A phenylalanine in a loop of glutaredoxin marks the site this nanobody faces, with a proline, a valine and several arginines on the helix that follows. The structures here are computed, not measured, and every effect on binding is a prediction drawn from them.

Target sequence: MTDVEIYVKSFCPYCVRARRLLEEKRVSFVEYPVDADPAKRQEMIQRAKGRTTVPQIFIGGHHVGGCDDLHALERAGELDALLAA

Starting nanobody: QVQLVESGGGLVQPGGSLRLSCVASGFTFSSRYITEEGWFRQAPGKEREGLSSIDSRSRGITSYSDSVKGRFTISRDNAKNTVYLQMNSLKPEDTAVYYCARLELDGLTDEYSYYWGQGTQVTVSS

Modelled complex:
Amino acid sequence: MTDVEIYVKSFCPYCVRARRLLEEKRVSFVEYPVDADPAKRQEMIQRAKGRTTVPQIFIGGHHVGGCDDLHALERAGELDALLAA
Amino acid sequence: QVQLVESGGGLVQPGGSLRLSCVASGFTFSSRYITEEGWFRQAPGKEREGLSSIDSRSRGITSYSDSVKGRFTISRDNAKNTVYLQMNSLKPEDTAVYYCARLELDGLTDEYSYYWGQGTQVTVSS
């Protein structure tokens, strides 16, 4: 069972779009709202190697990137295998 | 065009309660839109702070900032196109202009729009 984590903010269209894709895959995932939790914001920045934008997605600890990166994996047919690992 | 109008602000003593309303009009009723509504506030000299949100997913999932969690409750009445913020146990630091906001995401095109109300003043003072 691969751990999926997503860092999000409220009122973030790319966060909504990324969540929708993950929900369509029927995977469980953990959401970290960074606008309500400064410690989670710093955690995101460190794990994302300095990126400050949301969403940031991690699958099995591997940094996938943001919404566009997640959808690029899906278009390439690679997302399902990553989620199943 | 979407318009959001807040009401219910005013002067209240510490420990008191207020209920804010945000009435939306002119929006698209299509199920292809994914929406999020919420409340923000801004005190003089401070940045606008997000307080609470509720989304259009079937469960109507809500969130709260730590500063208001347990004291404020967001709810929605879809028949009236109205979002509420019930504010209990009010403190002087809750004094601010309160704004409602709506995000619309078009599920087909991924285009999005933000809408904001004019704001309503809440003052908590003895």

Numbering is sequential along each chain and follows no antibody scheme. At the start, binder residues E36, F40, A101, L103 and Y114 surround the target's F11, and E36 and Y114 also hydrogen bond to its backbone. The binder's L103, Y112 and Y114 cover target P13, while its I34 and L105 meet target V16. Each round mutates the template, meaning the best design so far.

## Round 1: Y112L

With Y112L, affinity for the target will probably decrease. In the template, this CDR3 tyrosine rests against target P13, but the leucine variant cannot be placed reliably on the target. Aromatic rings stack well on proline, so losing that flat face is a plausible cost.

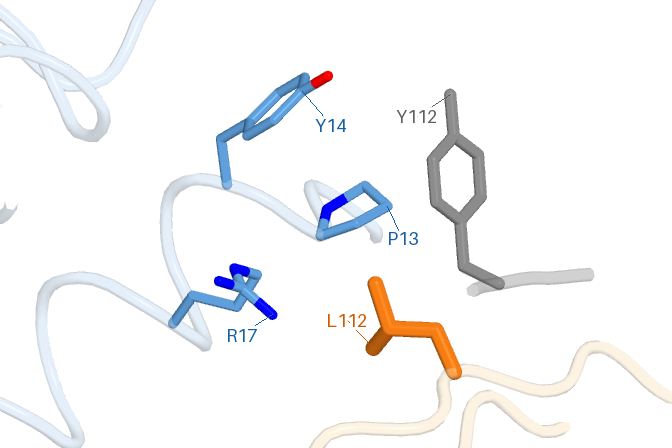
Y112L is shown near target P13, Y14 and R17, with the old side chain gray, the new one orange and target residues blue. Only one of the repeated predictions is pictured each time, with dashes for its possible hydrogen bonds; the text counts only contacts that most of the models share.

## Round 2: E36Q and G38F

Relative to the template, E36Q with G38F greatly weakens the predicted association. In CDR1, E36 hydrogen bonds to the backbone of target F11, and G38 just grazes that residue. The variant has no dependable pose. The amide may be a poorer acceptor, or the new ring may crowd target F11, but the effects cannot be separated.

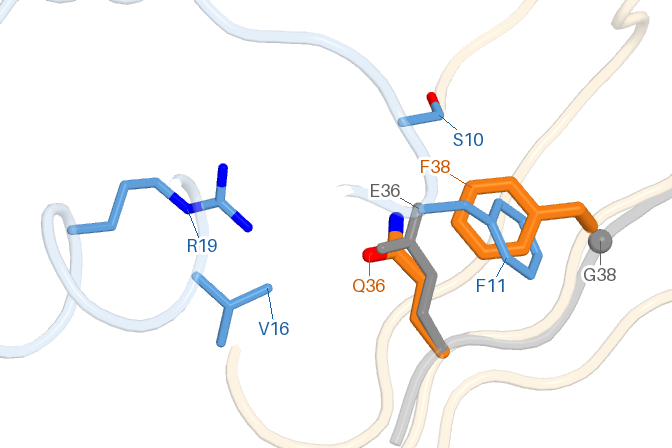
E36Q and G38F are overlaid on the template's pose beside target S10, F11, V16 and R19.

## Round 3: R57Q and A101G

The R57Q and A101G variant's engagement with the target likely remains steady. In CDR2, R57 forms a salt bridge with target E23 but lies near the like-charged target R19. Glutamine gives up both attraction and repulsion, which may cancel. In CDR3, glycine loses most of alanine's contact with target F11. The template stays.

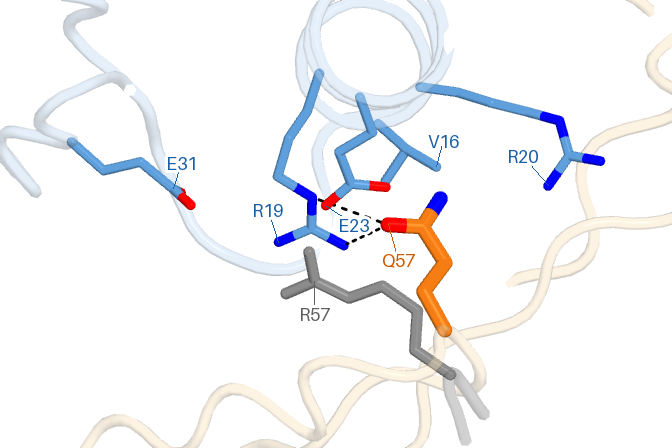
R57Q is shown with target R19, R20 and E23.

## Round 4: S53W and D110E

Of the template and the variant with S53W and D110E, the better predicted binder is the template. There, S53 in CDR2 brushes target S10 and F11, while D110 in CDR3 forms a salt bridge with target R17. The variant's placement is uncertain. Glutamate preserves the charge, so tryptophan's bulk is the likelier problem, though neither is tested alone.

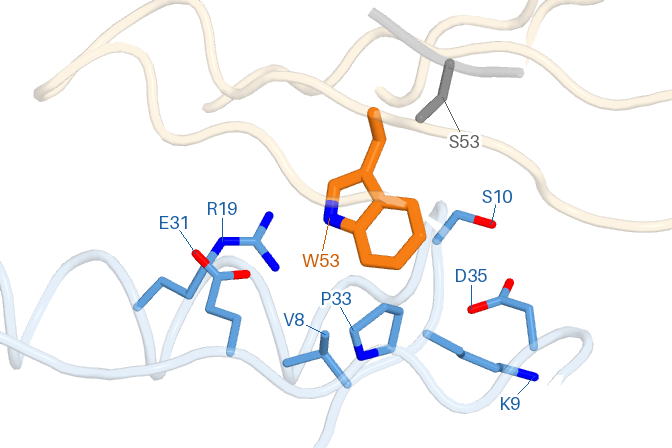
S53W is shown with target K9, S10, R19 and E31.

## Round 5: I34Y and E37M

With I34Y and E37M, affinity will probably fall sharply. Both lie in CDR1, where I34 leans on target V16 and R20 and E37 has only marginal contact with target F11. No trustworthy complex emerges, so the contacts cannot say which mutation is responsible.

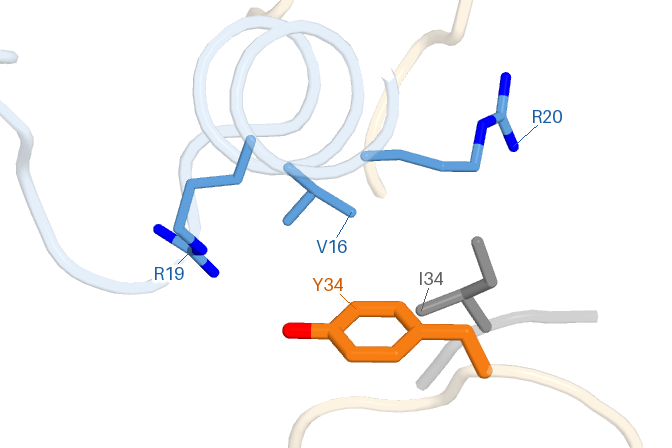
I34Y is overlaid on the template's pose beside target V16, R19 and R20.

## Round 6: I34V

Relative to the template, I34V leaves the modeled association about the same. The shorter side chain keeps its hydrophobic contact with target V16 and no longer reaches target R20, suggesting that the latter contact adds little. The template keeps isoleucine.

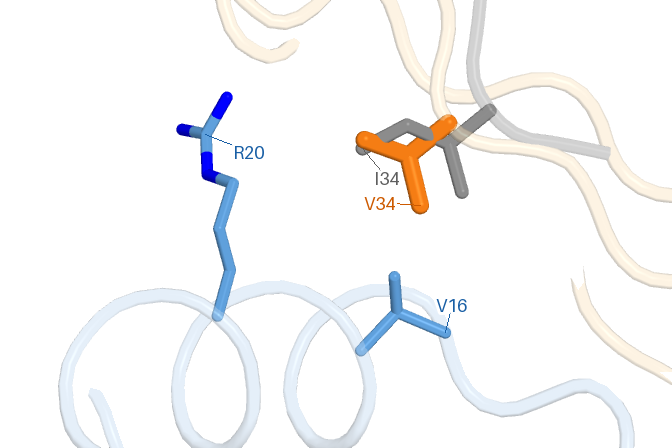
I34V is shown with target V16 and R20.

## Round 7: E37S and R57G

Engagement likely holds steady for the variant with E37S and R57G. Serine skims target F11 much as glutamate does, while glycine abandons both the bridge to target E23 and the unfavorable approach to target R19. As in round 3, the binder's R57 seems to offer little net benefit. Neither mutation is kept.

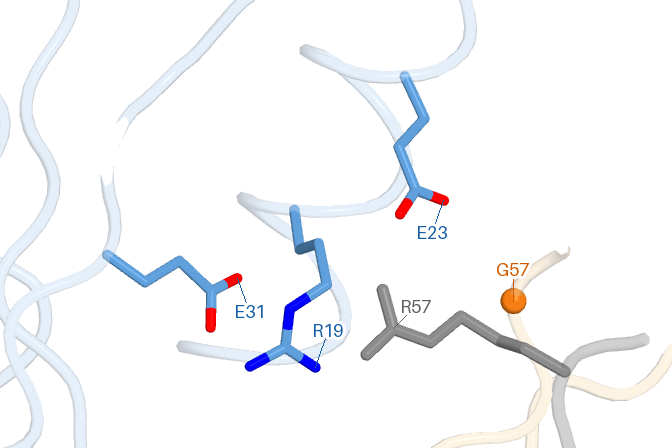
R57G is shown with target R19, E23 and E31.

## Round 8: G38L and D110W

Between the template and the variant with G38L and D110W, the template is expected to bind far better. The variant cannot be positioned with confidence. Tryptophan removes the charge that pairs with target R17, and leucine adds bulk beside target F11. Both variants that enlarge binder G38 fare badly, hinting at limited room there.

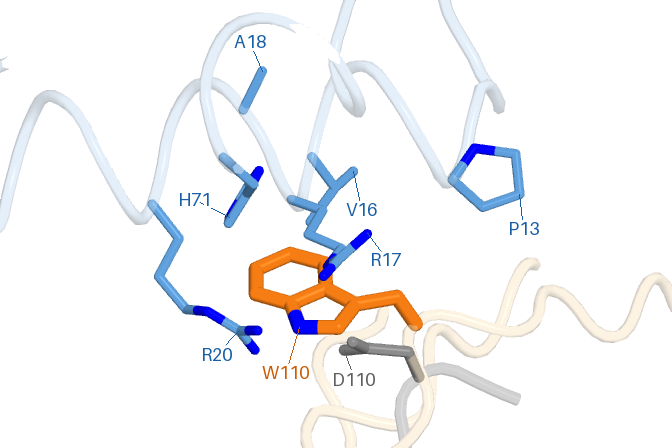
D110W is overlaid on the template's pose near target P13, V16, R17 and R20.

## Round 9: G107V and D110W

With G107V and D110W, affinity will probably increase, and both CDR3 mutations enter the template. Valine settles against target R20, which glycine hardly reaches. Tryptophan trades the salt bridge to target R17 for packing across both R17 and R20. An indole ring can lie against arginine's flat, charged end, which may repay the lost bridge. The gain belongs to the pair, but it points to G38L as the likelier liability in round 8.

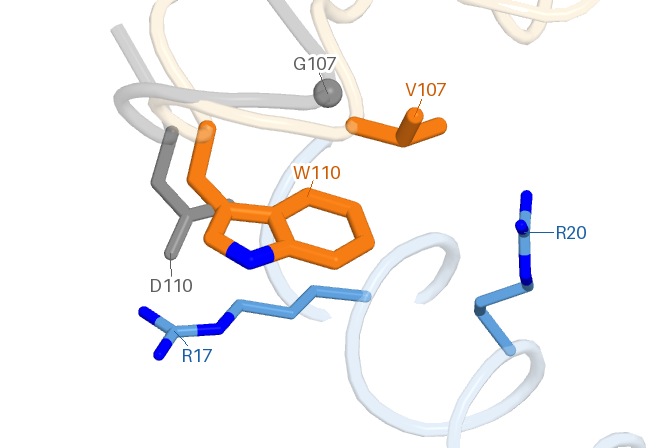
G107V and D110W are shown with target R17 and R20.

## Round 10: I34Y

Relative to the template, I34Y strengthens the predicted association and is carried forward. Both side chains contact target V16 in this background, and the only new feature is that binder R57 again approaches target R19, so the contacts do not explain the gain. The ring may simply cover the valine better. The loss in round 5 now looks more like an effect of E37M, although the template has also changed.

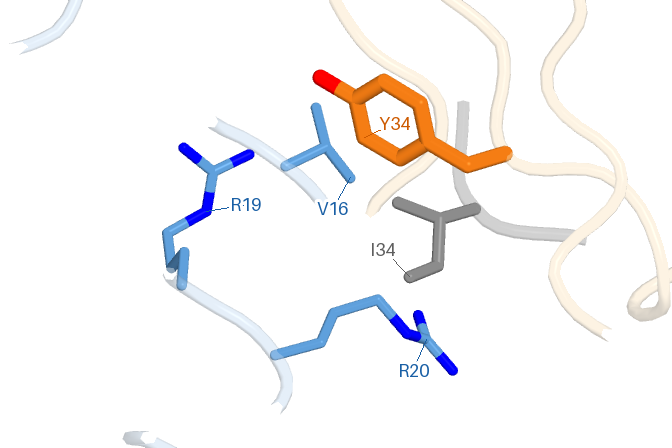
I34Y is shown with target V16, R19 and R20.

## Round 11: E37D and S53D

The E37D and S53D variant's engagement likely fades. In the current template, S53 hydrogen bonds to target S10 and lies against target F11. Aspartate keeps the bond but loses the packing, while binder position 37 stays peripheral. New links from binder Y34 to target R19 and from binder R57 to target E23 apparently do not compensate.

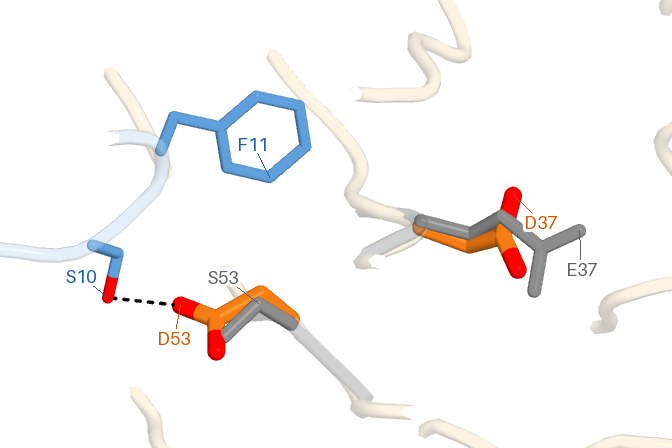
E37D and S53D are shown with target S10 and F11.

## Round 12: S53K and Y112S

Of the template and the variant with S53K and Y112S, the template is the better modeled binder. Lysine touches target S10 and F11 but lacks serine's hydrogen bond. The binder's S112 still meets target P13, presumably with less surface than a ring offers. Either change could outweigh the hydrogen bond that binder Y34 gains to target R19.

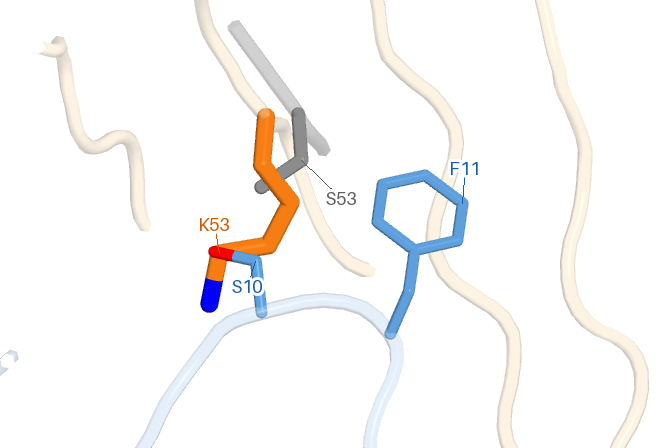
S53K is shown with target S10 and F11.

## Round 13: Y34V and S53Q

With Y34V and S53Q, affinity will probably drop steeply. Valine contacts target V16 and R20, where tyrosine meets only V16. Glutamine stays against target S10 but loses the hydrogen bond and the contact with target F11. Binder E36 and R57 gain salt bridges to target R19 and E23, respectively, without rescuing the design. Earlier rounds suggest that both mutations contribute to the loss.

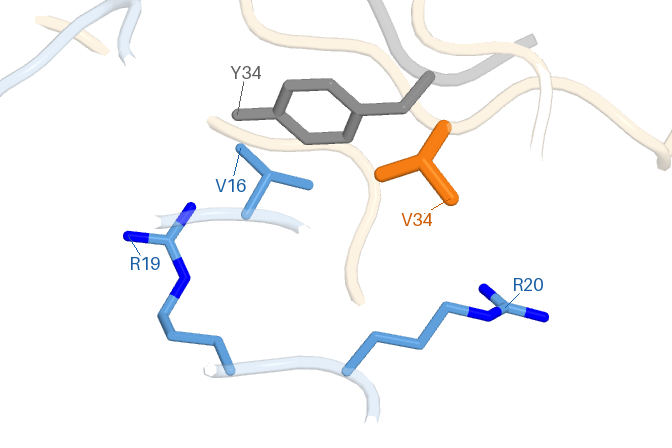
Y34V is shown with target V16, R19 and R20.

## Round 14: Y34R

Relative to the template, Y34R severely weakens the computed association and leaves the binding mode unresolved. It replaces the ring on target V16 with a positive charge near target R19 and R20. Repulsion and poorer hydrophobic packing are reasonable explanations.

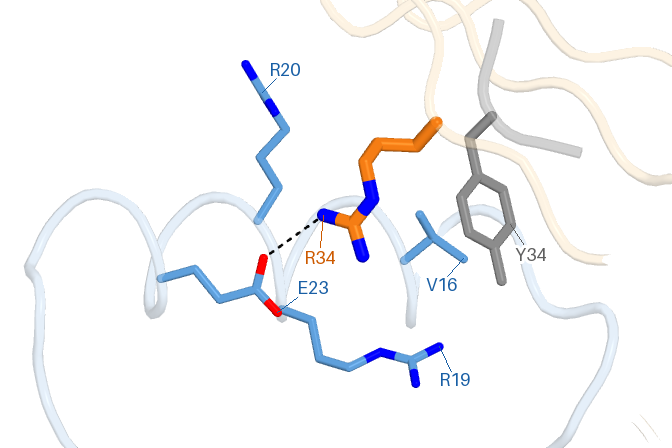
Y34R is shown with target V16, R19, R20 and E23.

## Round 15: S53R and W110D

Engagement likely fades for the variant with S53R and W110D. Arginine touches target S10 without serine's hydrogen bond and brings a like charge toward target R19. Aspartate contacts target R17 but not R20, and its original salt bridge does not return. Binder L103 and L105 also slip off target P13, although binder Y34 gains a hydrogen bond to target R19. The cost may thus be spread across the interface.

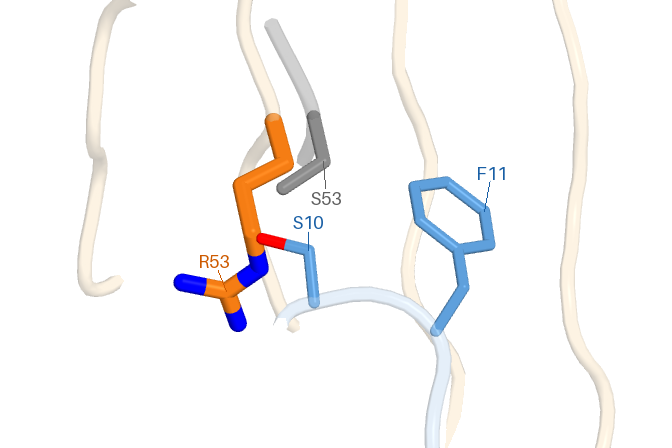
S53R is shown with target S10 and F11.

## Round 16: E36Q and L103P

Between the template and the variant with E36Q and L103P, the template is by far the better predicted binder. Its E36 sits against target S10 and F11 and bonds to the F11 backbone, while its L103 spans target F11 and P13. The variant yields no reliable complex. Proline may distort CDR3 as well as remove leucine's packing, which obscures the effect of glutamine.

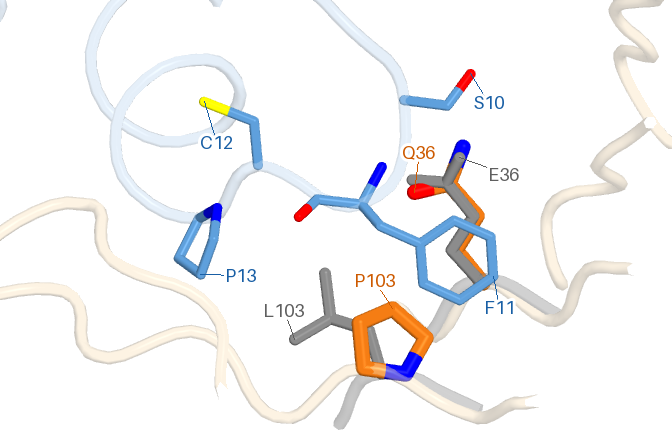
E36Q and L103P are overlaid on the template's pose beside target S10, F11, C12 and P13.

## Round 17: E36D and L103P

With E36D and L103P, affinity will probably decrease greatly, and the pose is again uncertain. Aspartate retains the charge but may be too short to reach the backbone of target F11. Proline alone could also account for both this result and the previous one.

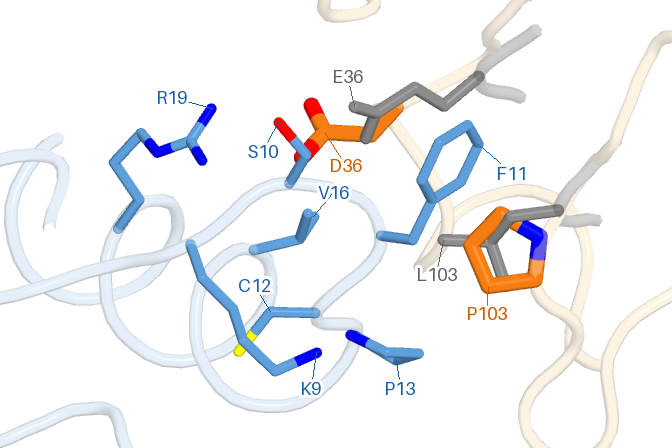
E36D and L103P are shown with target S10, F11, P13 and V16.

## Round 18: R57S and V107E

Relative to the template, R57S with V107E strengthens the predicted association, and both are kept. Glutamate preserves valine's packing against target R20 and adds a salt bridge to it. Serine makes no lasting contact but removes a positive charge near target R19. Both suit an arginine-rich surface. Earlier variants lacking binder R57 change little, so the new bridge may matter more, but it is not isolated.

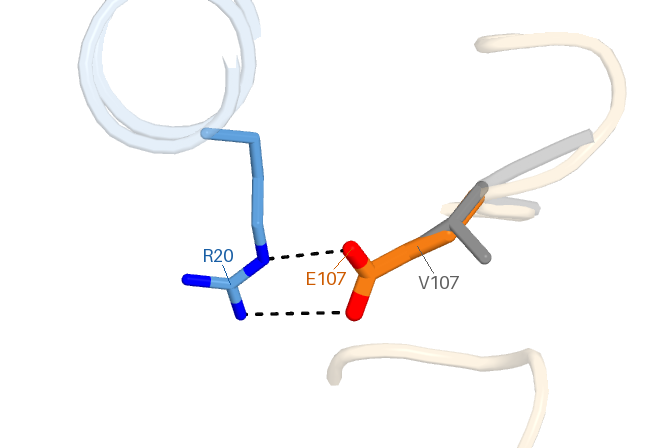
V107E is shown with target R20.

## Round 19: E36Y and W110V

The E36Y and W110V variant's engagement likely fades drastically, with no convincing placement on the target. Tyrosine replaces the carboxylate that bonds to the backbone of target F11, and valine is probably too small to span target R17 and R20 as tryptophan does. Either could drive the loss.

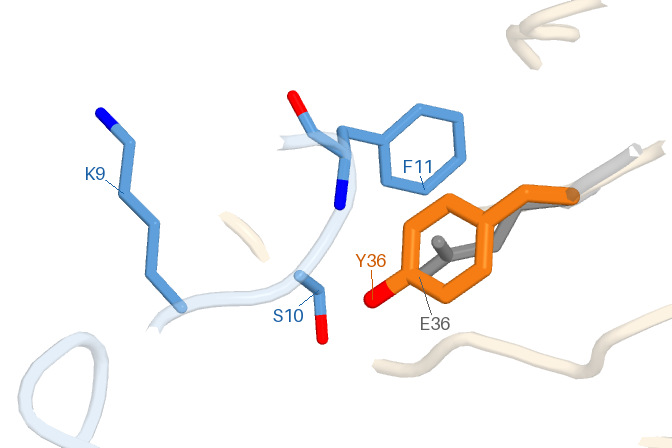
E36Y is overlaid on the template's pose beside target K9, S10 and F11.

## What the target favors

The best design carries I34Y, R57S, G107E and D110W. It has a confidently modeled interface and is predicted to bind far better than the start.

Final sequence: QVQLVESGGGLVQPGGSLRLSCVASGFTFSSRYYTEEGWFRQAPGKEREGLSSIDSSSRGITSYSDSVKGRFTISRDNAKNTVYLQMNSLKPEDTAVYYCARLELDELTWEYSYYWGQGTQVTVSS

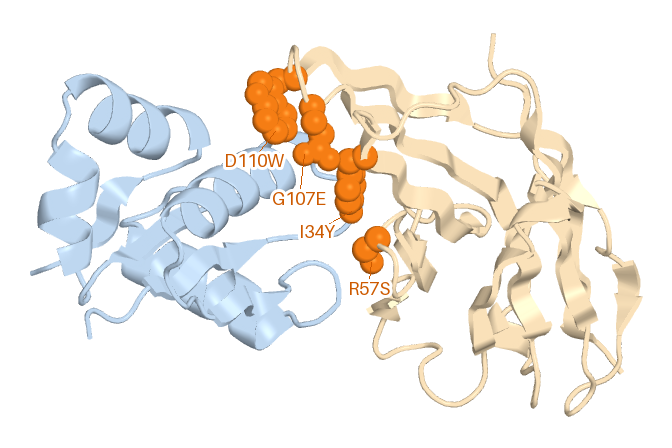
The whole final complex is shown with the target pale blue, the binder pale orange and side chains that differ from the start as orange spheres.

The predictions favor a close enclosure of target F11, formed by binder E36, F40, S53, A101, L103 and Y114, with E36 and Y114 holding its backbone. The binder's S53 and framework S63 hydrogen bond to target S10, and its L103, L105, Y112 and Y114 cover target P13. A ring outperforms leucine at binder position 112, whereas the roles of F40, S63, L105 and Y114 rest on modeled contacts alone.

Along the helix, the models prefer tyrosine at binder position 34 against target V16, tryptophan at 110 across target R17 and R20, and glutamate at 107 paired with target R20. A small neutral residue suffices at binder position 57.

In the binder, the predictions argue against arginine at 34 and, from paired mutations only, against bulk at 38, methionine at 37, proline at 103 and replacement of E36 or S53. Overall, they favor keeping the snug fit around the target's phenylalanine and meeting its arginines with aromatic surface and a well-placed negative charge.